Target, an XkdN-like protein from Bacillales: MSKRLTVTDLLKEKEKYVMKDNVTEELYIERLDATITIQKPSRSLVLEAHGIEEEGGSDIFLIYNSVTEPNLKDAELQKAFDCKEPTDIVEKVFSPGEIVTIAQYGLSLAGYSDSVKRVKDLKN

Starting minibinder, 65 residues: MSEEEMRKWLRGLARRLVKVYLEEGLTPAEALRKFEEALDKIFSDPRQQAIYRESFREAVKELYQ

Modelled complex:
């Protein structure tokens, strides 16, 4: 399957070929019998998370900034859970196994930025 | 995300998952079975699957001692 990408293709189906950054996914959490919504992490968010040296800190940071529903940044929620720092909410709402699983889906949504290959390398 | 960035994160994530399974009291065989049952549902990209599987197996060898 090979198709040459042309100027006509880009002009005709602009919406199809424009990069989309507002991808979301709903995740069911069995313990809570409820769903949460995670947004595709931006490139800048991923880079910032990679700078975190604490074990598991990248997962927590990713979740804190990528979960859009419930709003983990809500001041009333933060106060109710006695959060000392904003990201404390993640470990107070979610179990360790849930944090790992949510982070897995976040990484899946983030994907690879280097998905370009020589045509000759596509066989096998 | 570059492949190098993905490898680093998935390696760490695999170690944390193994620690979760250890706390749950799973044997290495049970942990591997649970991991494999979920892998294809979470990642559809074969590169991500391969990296994560390799990382998980390495973490099991290291942490289940």
């Amino acid at each position: 399957m090979s198709k040459r990408l042309t100027v006509t293709d880009l002009l005709k189906e602009k919406e199809k070929y424009v990069m989309k950054d507002n991808v979301t996914e709903e995740l069911y959490i069995e313990r809570l019998d409820a769903t949460i919504t995670i947004q595709k992490p931006s490139r800048s968010l991923v880079l910032e998370a990679h700078g975190i040296e604490e074990e598991g800190g990248s997962d927590i940071f990713l979740i804190y900034n990528s979960v859009t529903e419930p709003n983990l940044k809500d001041a009333e929620l933060q106060k109710a859970f006695d959060c000392k720092e904003p990201t404390d909410i993640v470990e107070k709402v979610f179990s360790p196994g849930e944090i790992v699983t949510i982070a897995q889906y976040g990484l899946s949504l983030a994907g690879y930025s280097d998905s370009v290959k020589r045509v000759k390398d596509l066989k096998n | 995300m570059s492949e190098e960035e993905m490898r680093k994160w998935l390696r760490g994530l695999a170690r944390r998952l193994v620690k979760v399974y250890l706390e749950e009291g799973l044997t290495p065989a049970e942990a591997l079975r649970k991991f494999e049952e979920a892998l294809d549902k979470i990642f559809s990209d074969p590169r991500q699957q391969a990296i994560y599987r390799e990382s998980f197996r390495e973490a099991v060898k290291e942490l289940y001692q």

The site was a mostly helical face of the target. Val46, Ala49, Val100, Ala103 and Leu107 offered nonpolar surface, with the acidic Glu55 and Asp59 along one edge and Gln104, Ser108 and Tyr112 also within reach. The starting binder laid helix 1 across this face and added contacts from the end of helix 2, the following loop and helix 3. All structures and outcomes here are computational predictions, and none was checked by experiment. Each variant was compared with the template, meaning the best design up to that point.

The first variant, Met1Tyr with Leu13Asn, probably left the binder holding the target far less tightly, going by the prediction. At the binder's N-terminus, Met1 had rested on the target's Val46 and Leu107, while Leu13 in helix 1 covered Val100, Ala103 and Gln104. The variant could not be placed reliably, so its contacts were unknown. A polar amide would be a poor match for that largely nonpolar patch, but the tyrosine may have contributed too.

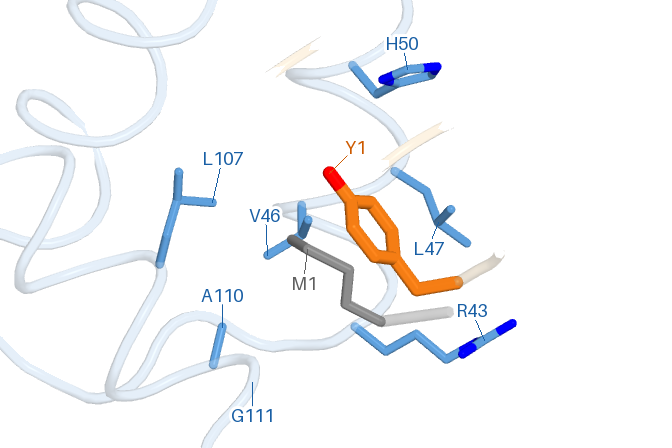
Met1Tyr near the target's Val46 and Leu107, with the old side chain gray, the new one orange and target residues blue. Throughout, dashed lines are the polar contacts of just the one model drawn; the text follows the consensus of the predictions, so the two can differ.

Met1Leu appeared to impair predicted binding. Leucine kept the contact with the target's Val46, but lost Leu107 and the backbone hydrogen bonds to Ser113. The salt bridge from binder Glu5 to target Arg43 also disappeared. Methionine's longer, unbranched chain may have let the terminus settle more easily.

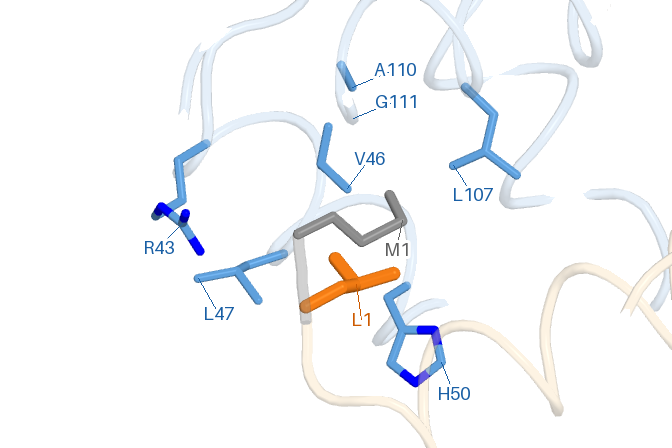
Met1Leu beside the target's Val46 and Leu107.

The predicted consequence of Leu32Tyr, in helix 2, was strengthened binding. Neither residue made lasting contact with the target, so direct contacts did not explain the gain, although an effect on the binder's own helix packing was possible. This variant became the template.

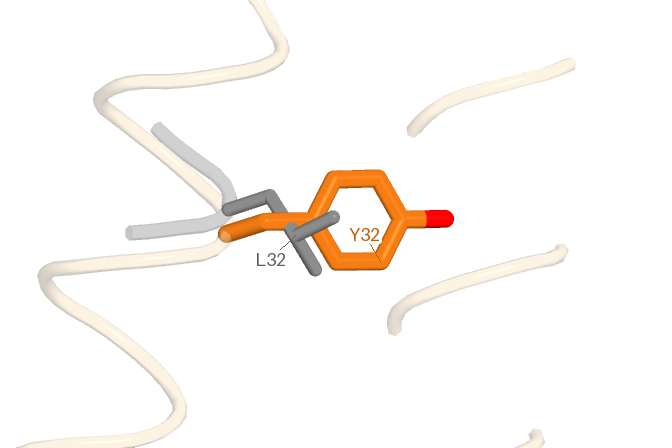
Leu32Tyr, with no target residue near enough to draw.

Arg47Asp with Gln48Glu, both in helix 3, was expected to weaken the complex. In the template, Arg47 lay against the target's Tyr112 and paired with Asp114, and Gln48 hydrogen-bonded to the backbone of Leu107. Asp47 only grazed Lys117, while Glu48 touched Tyr112 and Ser113 without making that hydrogen bond. Glutamate lacks glutamine's amide donor, and extra negative charge near Asp114 could also have hurt.

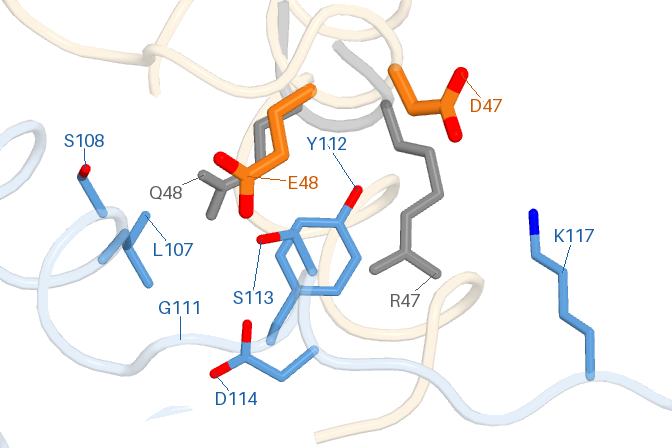
Gln48Glu and Arg47Asp near the target's Leu107, Tyr112 and Asp114.

Arg16Lys, in helix 1, probably loosened the modelled complex a great deal. Arginine had formed salt bridges with the target's Glu55 and Asp59 and leaned on Gly56, whereas lysine merely lay against Val100. Binder Arg15 picked up Glu55, but Gln48 lost its hydrogen bond to target Leu107. Since the charge was unchanged, the result suggested a need for arginine's reach and its broad, hydrogen-bonding guanidinium group.

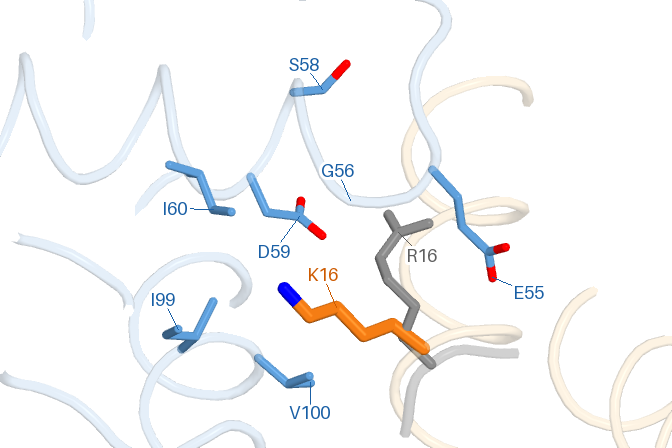
Arg16Lys among the target's Glu55, Gly56, Asp59 and Val100.

Arg47Phe appeared to impair binding in the model. An aromatic ring might have stacked on the target's Tyr112, but this one found no stable partner, and the salt bridge to Asp114 was gone. Binder Met6 and Leu10 also came away from Tyr112 and Leu107, respectively, so the change reached beyond the mutated position.

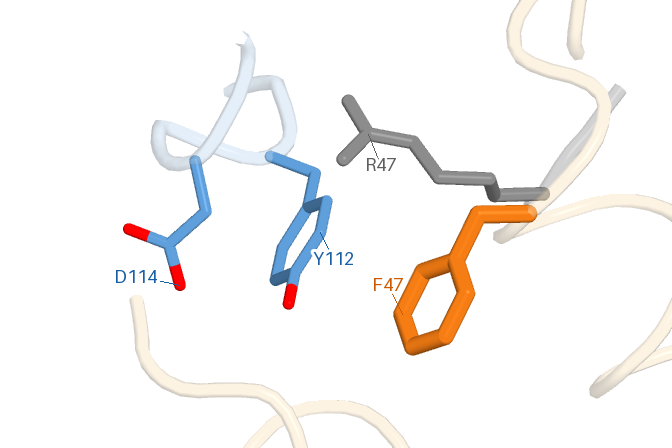
Arg47Phe with the target's Tyr112 and Asp114.

For Met1Phe, Glu5Gln and Ile51Phe together, the computed consequence was weakened binding. Phe1 sat on the target's Val46 and Leu47, giving up Leu107 and the backbone bonds to Ser113. Gln5 touched His50 just as glutamate had, and Phe51 in helix 3 lost isoleucine's faint contact with Tyr112. The losses at the terminus resembled those of Met1Leu, though no single mutation could be blamed.

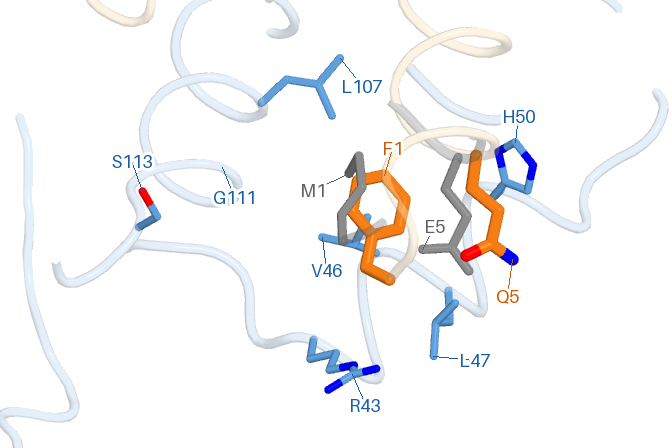
Met1Phe and Glu5Gln near the target's Val46, Leu47 and His50.

Phe43Ala was expected to weaken the complex severely. From the loop after helix 2, the phenyl ring had covered the target's Gln104, Leu107 and Ser108, and alanine held on to none of them. Neighboring binder Ser44 moved onto Ser108, while Met1 lost its bonds to Ser113. The ring seemed to be an anchor that a methyl group could not replace.

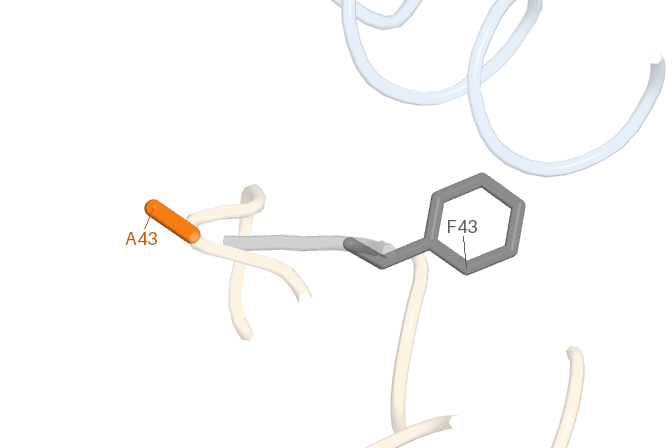
Phe43Ala, with the old binder laid onto the new pose and no target residue near enough to draw.

Trp9Phe, Ile42Phe and Arg47Glu probably left the binder far more loosely bound, according to the model. Trp9 in helix 1 had spanned the target's Val46, Ala49, Ser58, Leu62 and Leu107 and donated a hydrogen bond to Asp59. Ile42, at the end of helix 2, had lain on Gln104 and Tyr105. No dependable arrangement emerged for this variant. It removed the indole donor, enlarged position 42 and reversed the charge facing Asp114, and any of these could have mattered.

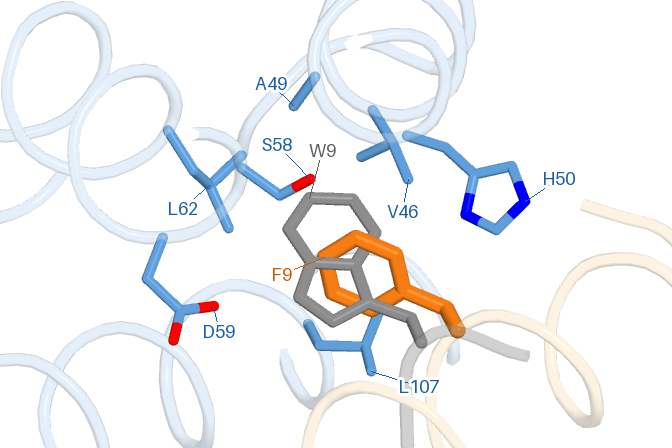
Trp9Phe among the target's Val46, Ala49, Asp59 and Leu107.

Phe43Ile appeared to impair predicted binding sharply, and the binder's position on the target became uncertain. Taken with the alanine result, this suggested that hydrophobicity alone was insufficient. A short, branched side chain presumably could not cover the target's Gln104, Leu107 and Ser108 the way a flat ring did.

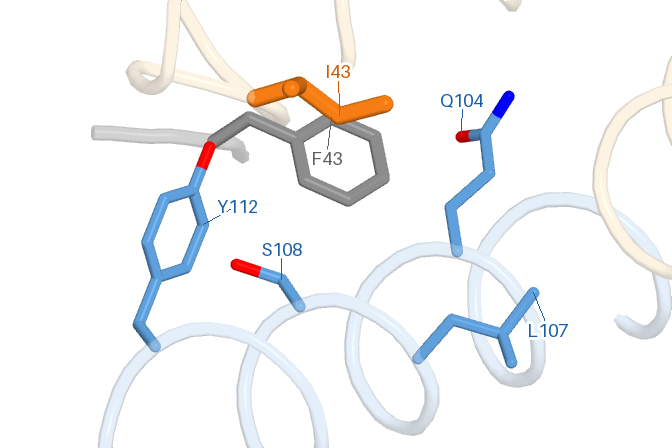
Phe43Ile beside the target's Gln104, Leu107 and Ser108.

The predicted consequence of Ser2Thr, Glu5Ile and Leu17Gly was strengthened binding. Thr2, near the terminus, lost serine's light touch on the target's Tyr112 and Ser113. In helix 1, Ile5 kept the contact with His50, and Gly17 only brushed Val100, where leucine had packed. Binder Arg15 took over Glu55 from Arg16, which now lay against Asp59 and hydrogen-bonded to the backbone of Gly56. Met1 lost its bonds to Ser113, so those were evidently dispensable.

Removing the leucine may have let helix 1 settle differently, and isoleucine may have suited the face of His50, but neither idea was tested alone. All three mutations entered the template.

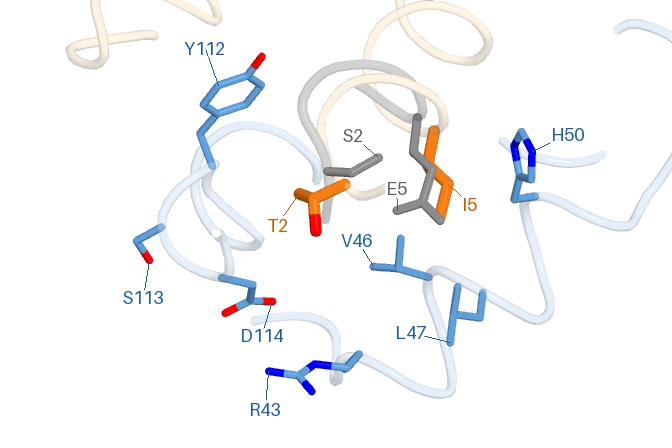
Glu5Ile and Ser2Thr near the target's His50, Tyr112 and Ser113.

Trp9Phe with Ile42Phe was expected to weaken the complex greatly. Phe9 retained much of tryptophan's footprint and added the target's His50, but lost Leu62 and the hydrogen bond to Asp59. Phe42 stayed on Gln104 and Tyr105 without the backbone hydrogen bond to Ser108, and binder Phe43 slipped off Ser108 as well. A new salt bridge from Arg16 to target Glu91 did not compensate. Disturbance of the anchor at 42 and 43 was a plausible cause, though the two mutations were not separated.

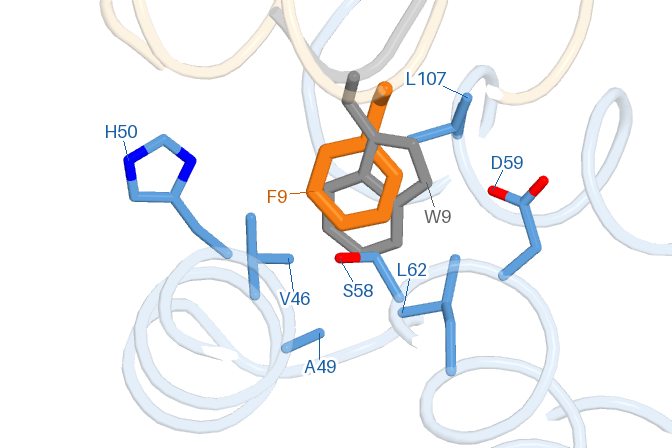
Trp9Phe with the target's Ala49, His50, Asp59 and Leu62.

Arg47Lys probably left the binder holding on about as tightly in the model. In this template Arg47 no longer had a consistent target contact, and lysine gained one with Tyr112 to no clear benefit. Preserving a long, positive side chain seemed harmless here, unlike at position 16. The template kept its arginine.

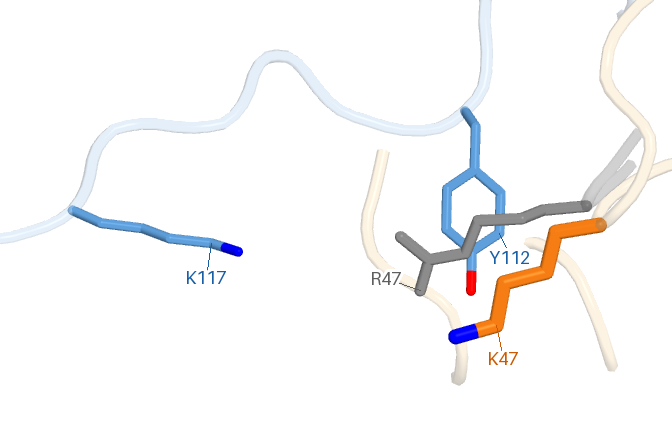
Arg47Lys near the target's Tyr112 and Lys117.

Trp9Leu with Asp45Asn appeared to improve predicted binding. Leucine kept only the target's Ala49 and Leu107 from tryptophan's broad footprint, and binder Leu13 now reached Asp59. In the loop, Asp45 had lacked a steady partner, whereas Asn45 hydrogen-bonded to the backbone of Gly111, a role that an amide donor suits.

The gain could have come from either mutation. It did show that the binder could do without the hydrogen bond from Trp9 to Asp59, making that loss a less convincing explanation for the Trp9Phe variants. Both mutations were carried forward.

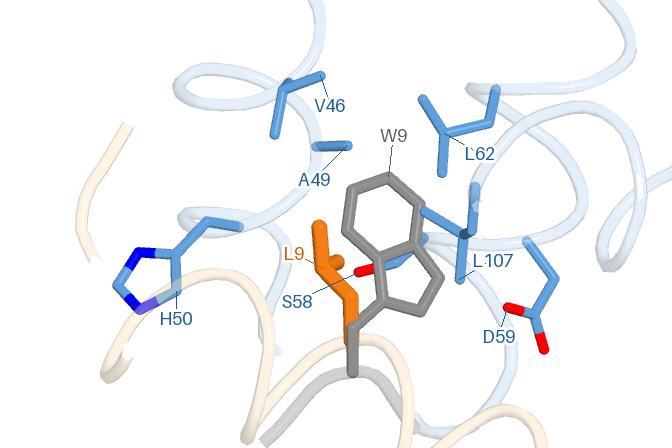
Trp9Leu among the target's Ala49, Asp59 and Leu107.

For Gly17Tyr with Ile42Pro, the computed consequence was much weaker binding, with no trustworthy placement of the binder. Tyrosine added a large ring where glycine had just skimmed the target's Val100. Proline could have distorted the end of helix 2, where Ile42 met Gln104 and Tyr105 and its backbone bonded to Ser108. Crowding and distortion were both possible explanations.

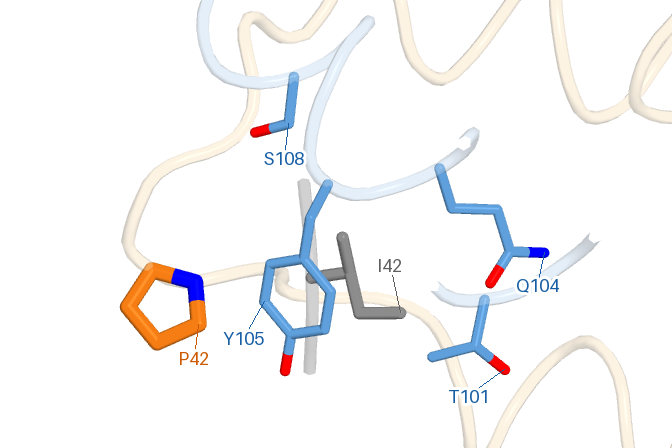
Ile42Pro near the target's Gln104, Tyr105 and Ser108, with the variant laid onto the earlier design's pose.

Glu37Ala was expected to leave the complex essentially unchanged. This helix 2 position made no persistent target contact with either side chain, which fitted the neutral result. The mutation was not kept.

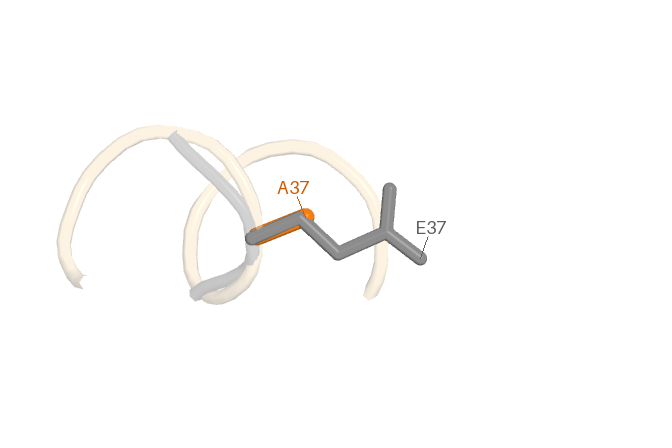
Glu37Ala, with no target residue near enough to draw.

Met6Arg, Val20Trp and Tyr52Leu probably made the modelled binding far looser, and the complex could not be predicted with confidence. In helix 1, Met6 had touched the target's Ala110 and Val20 had touched Pro96, while Tyr52 in helix 3 had hydrogen-bonded to Gln104. The variant put charge at one small nonpolar contact and bulk at another, and removed the tyrosine hydroxyl. Their individual costs remained unknown.

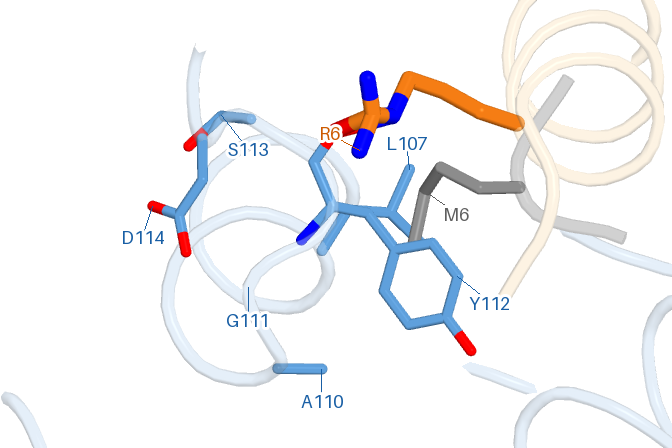
Met6Arg near the target's Leu107, Ala110 and Gly111.

The best design overall carried Ser2Thr, Glu5Ile, Trp9Leu, Leu17Gly, Leu32Tyr and Asp45Asn. It was predicted to bind far better than the starting design, with a confidently modelled interface.

Final sequence: MTEEIMRKLLRGLARRGVKVYLEEGLTPAEAYRKFEEALDKIFSNPRQQAIYRESFREAVKELYQ

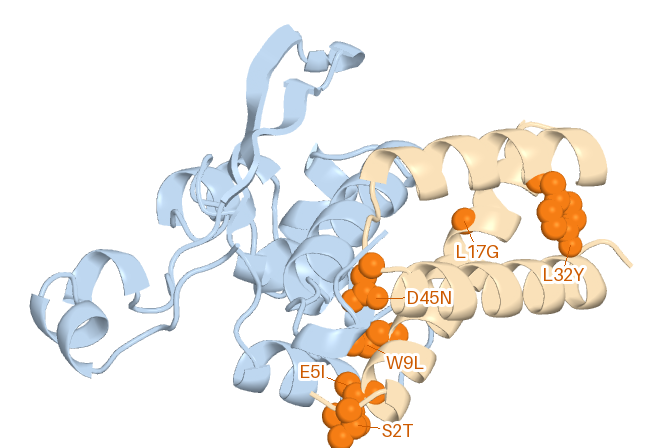
The final complex, with the target pale blue, the binder pale orange and side chains that differ from the start as orange spheres.

For this target, the predictions favor a nonpolar face on helix 1, with binder Leu9, Leu10 and Leu13 covering the target's Ala49, Leu107, Val100 and Ala103. Ile5 on His50 and methionine at position 1 complete that face. The acidic edge calls for positive residues, above all Arg16 against Asp59 and Gly56, with Arg15 and Lys19 pairing with Glu55. The other anchor is Phe43 over Gln104, Leu107 and Ser108, supported by Ile42. Around it, the favored design uses hydrogen-bonding side chains: Asn45 and Gln48 for the target backbone at Gly111 and Leu107, and Tyr52 for Gln104. It also keeps Tyr32, whose benefit remained unexplained.

The predictions argue most directly against lysine at 16, alanine or isoleucine at 43, and, less strongly, leucine at 1 or phenylalanine at 47. On evidence from combined mutations only, they also discourage a polar residue at 13, acids at 47 and 48, phenylalanine at 9, large rings at 17 and 20, and replacing Met6, Ile42 or Tyr52.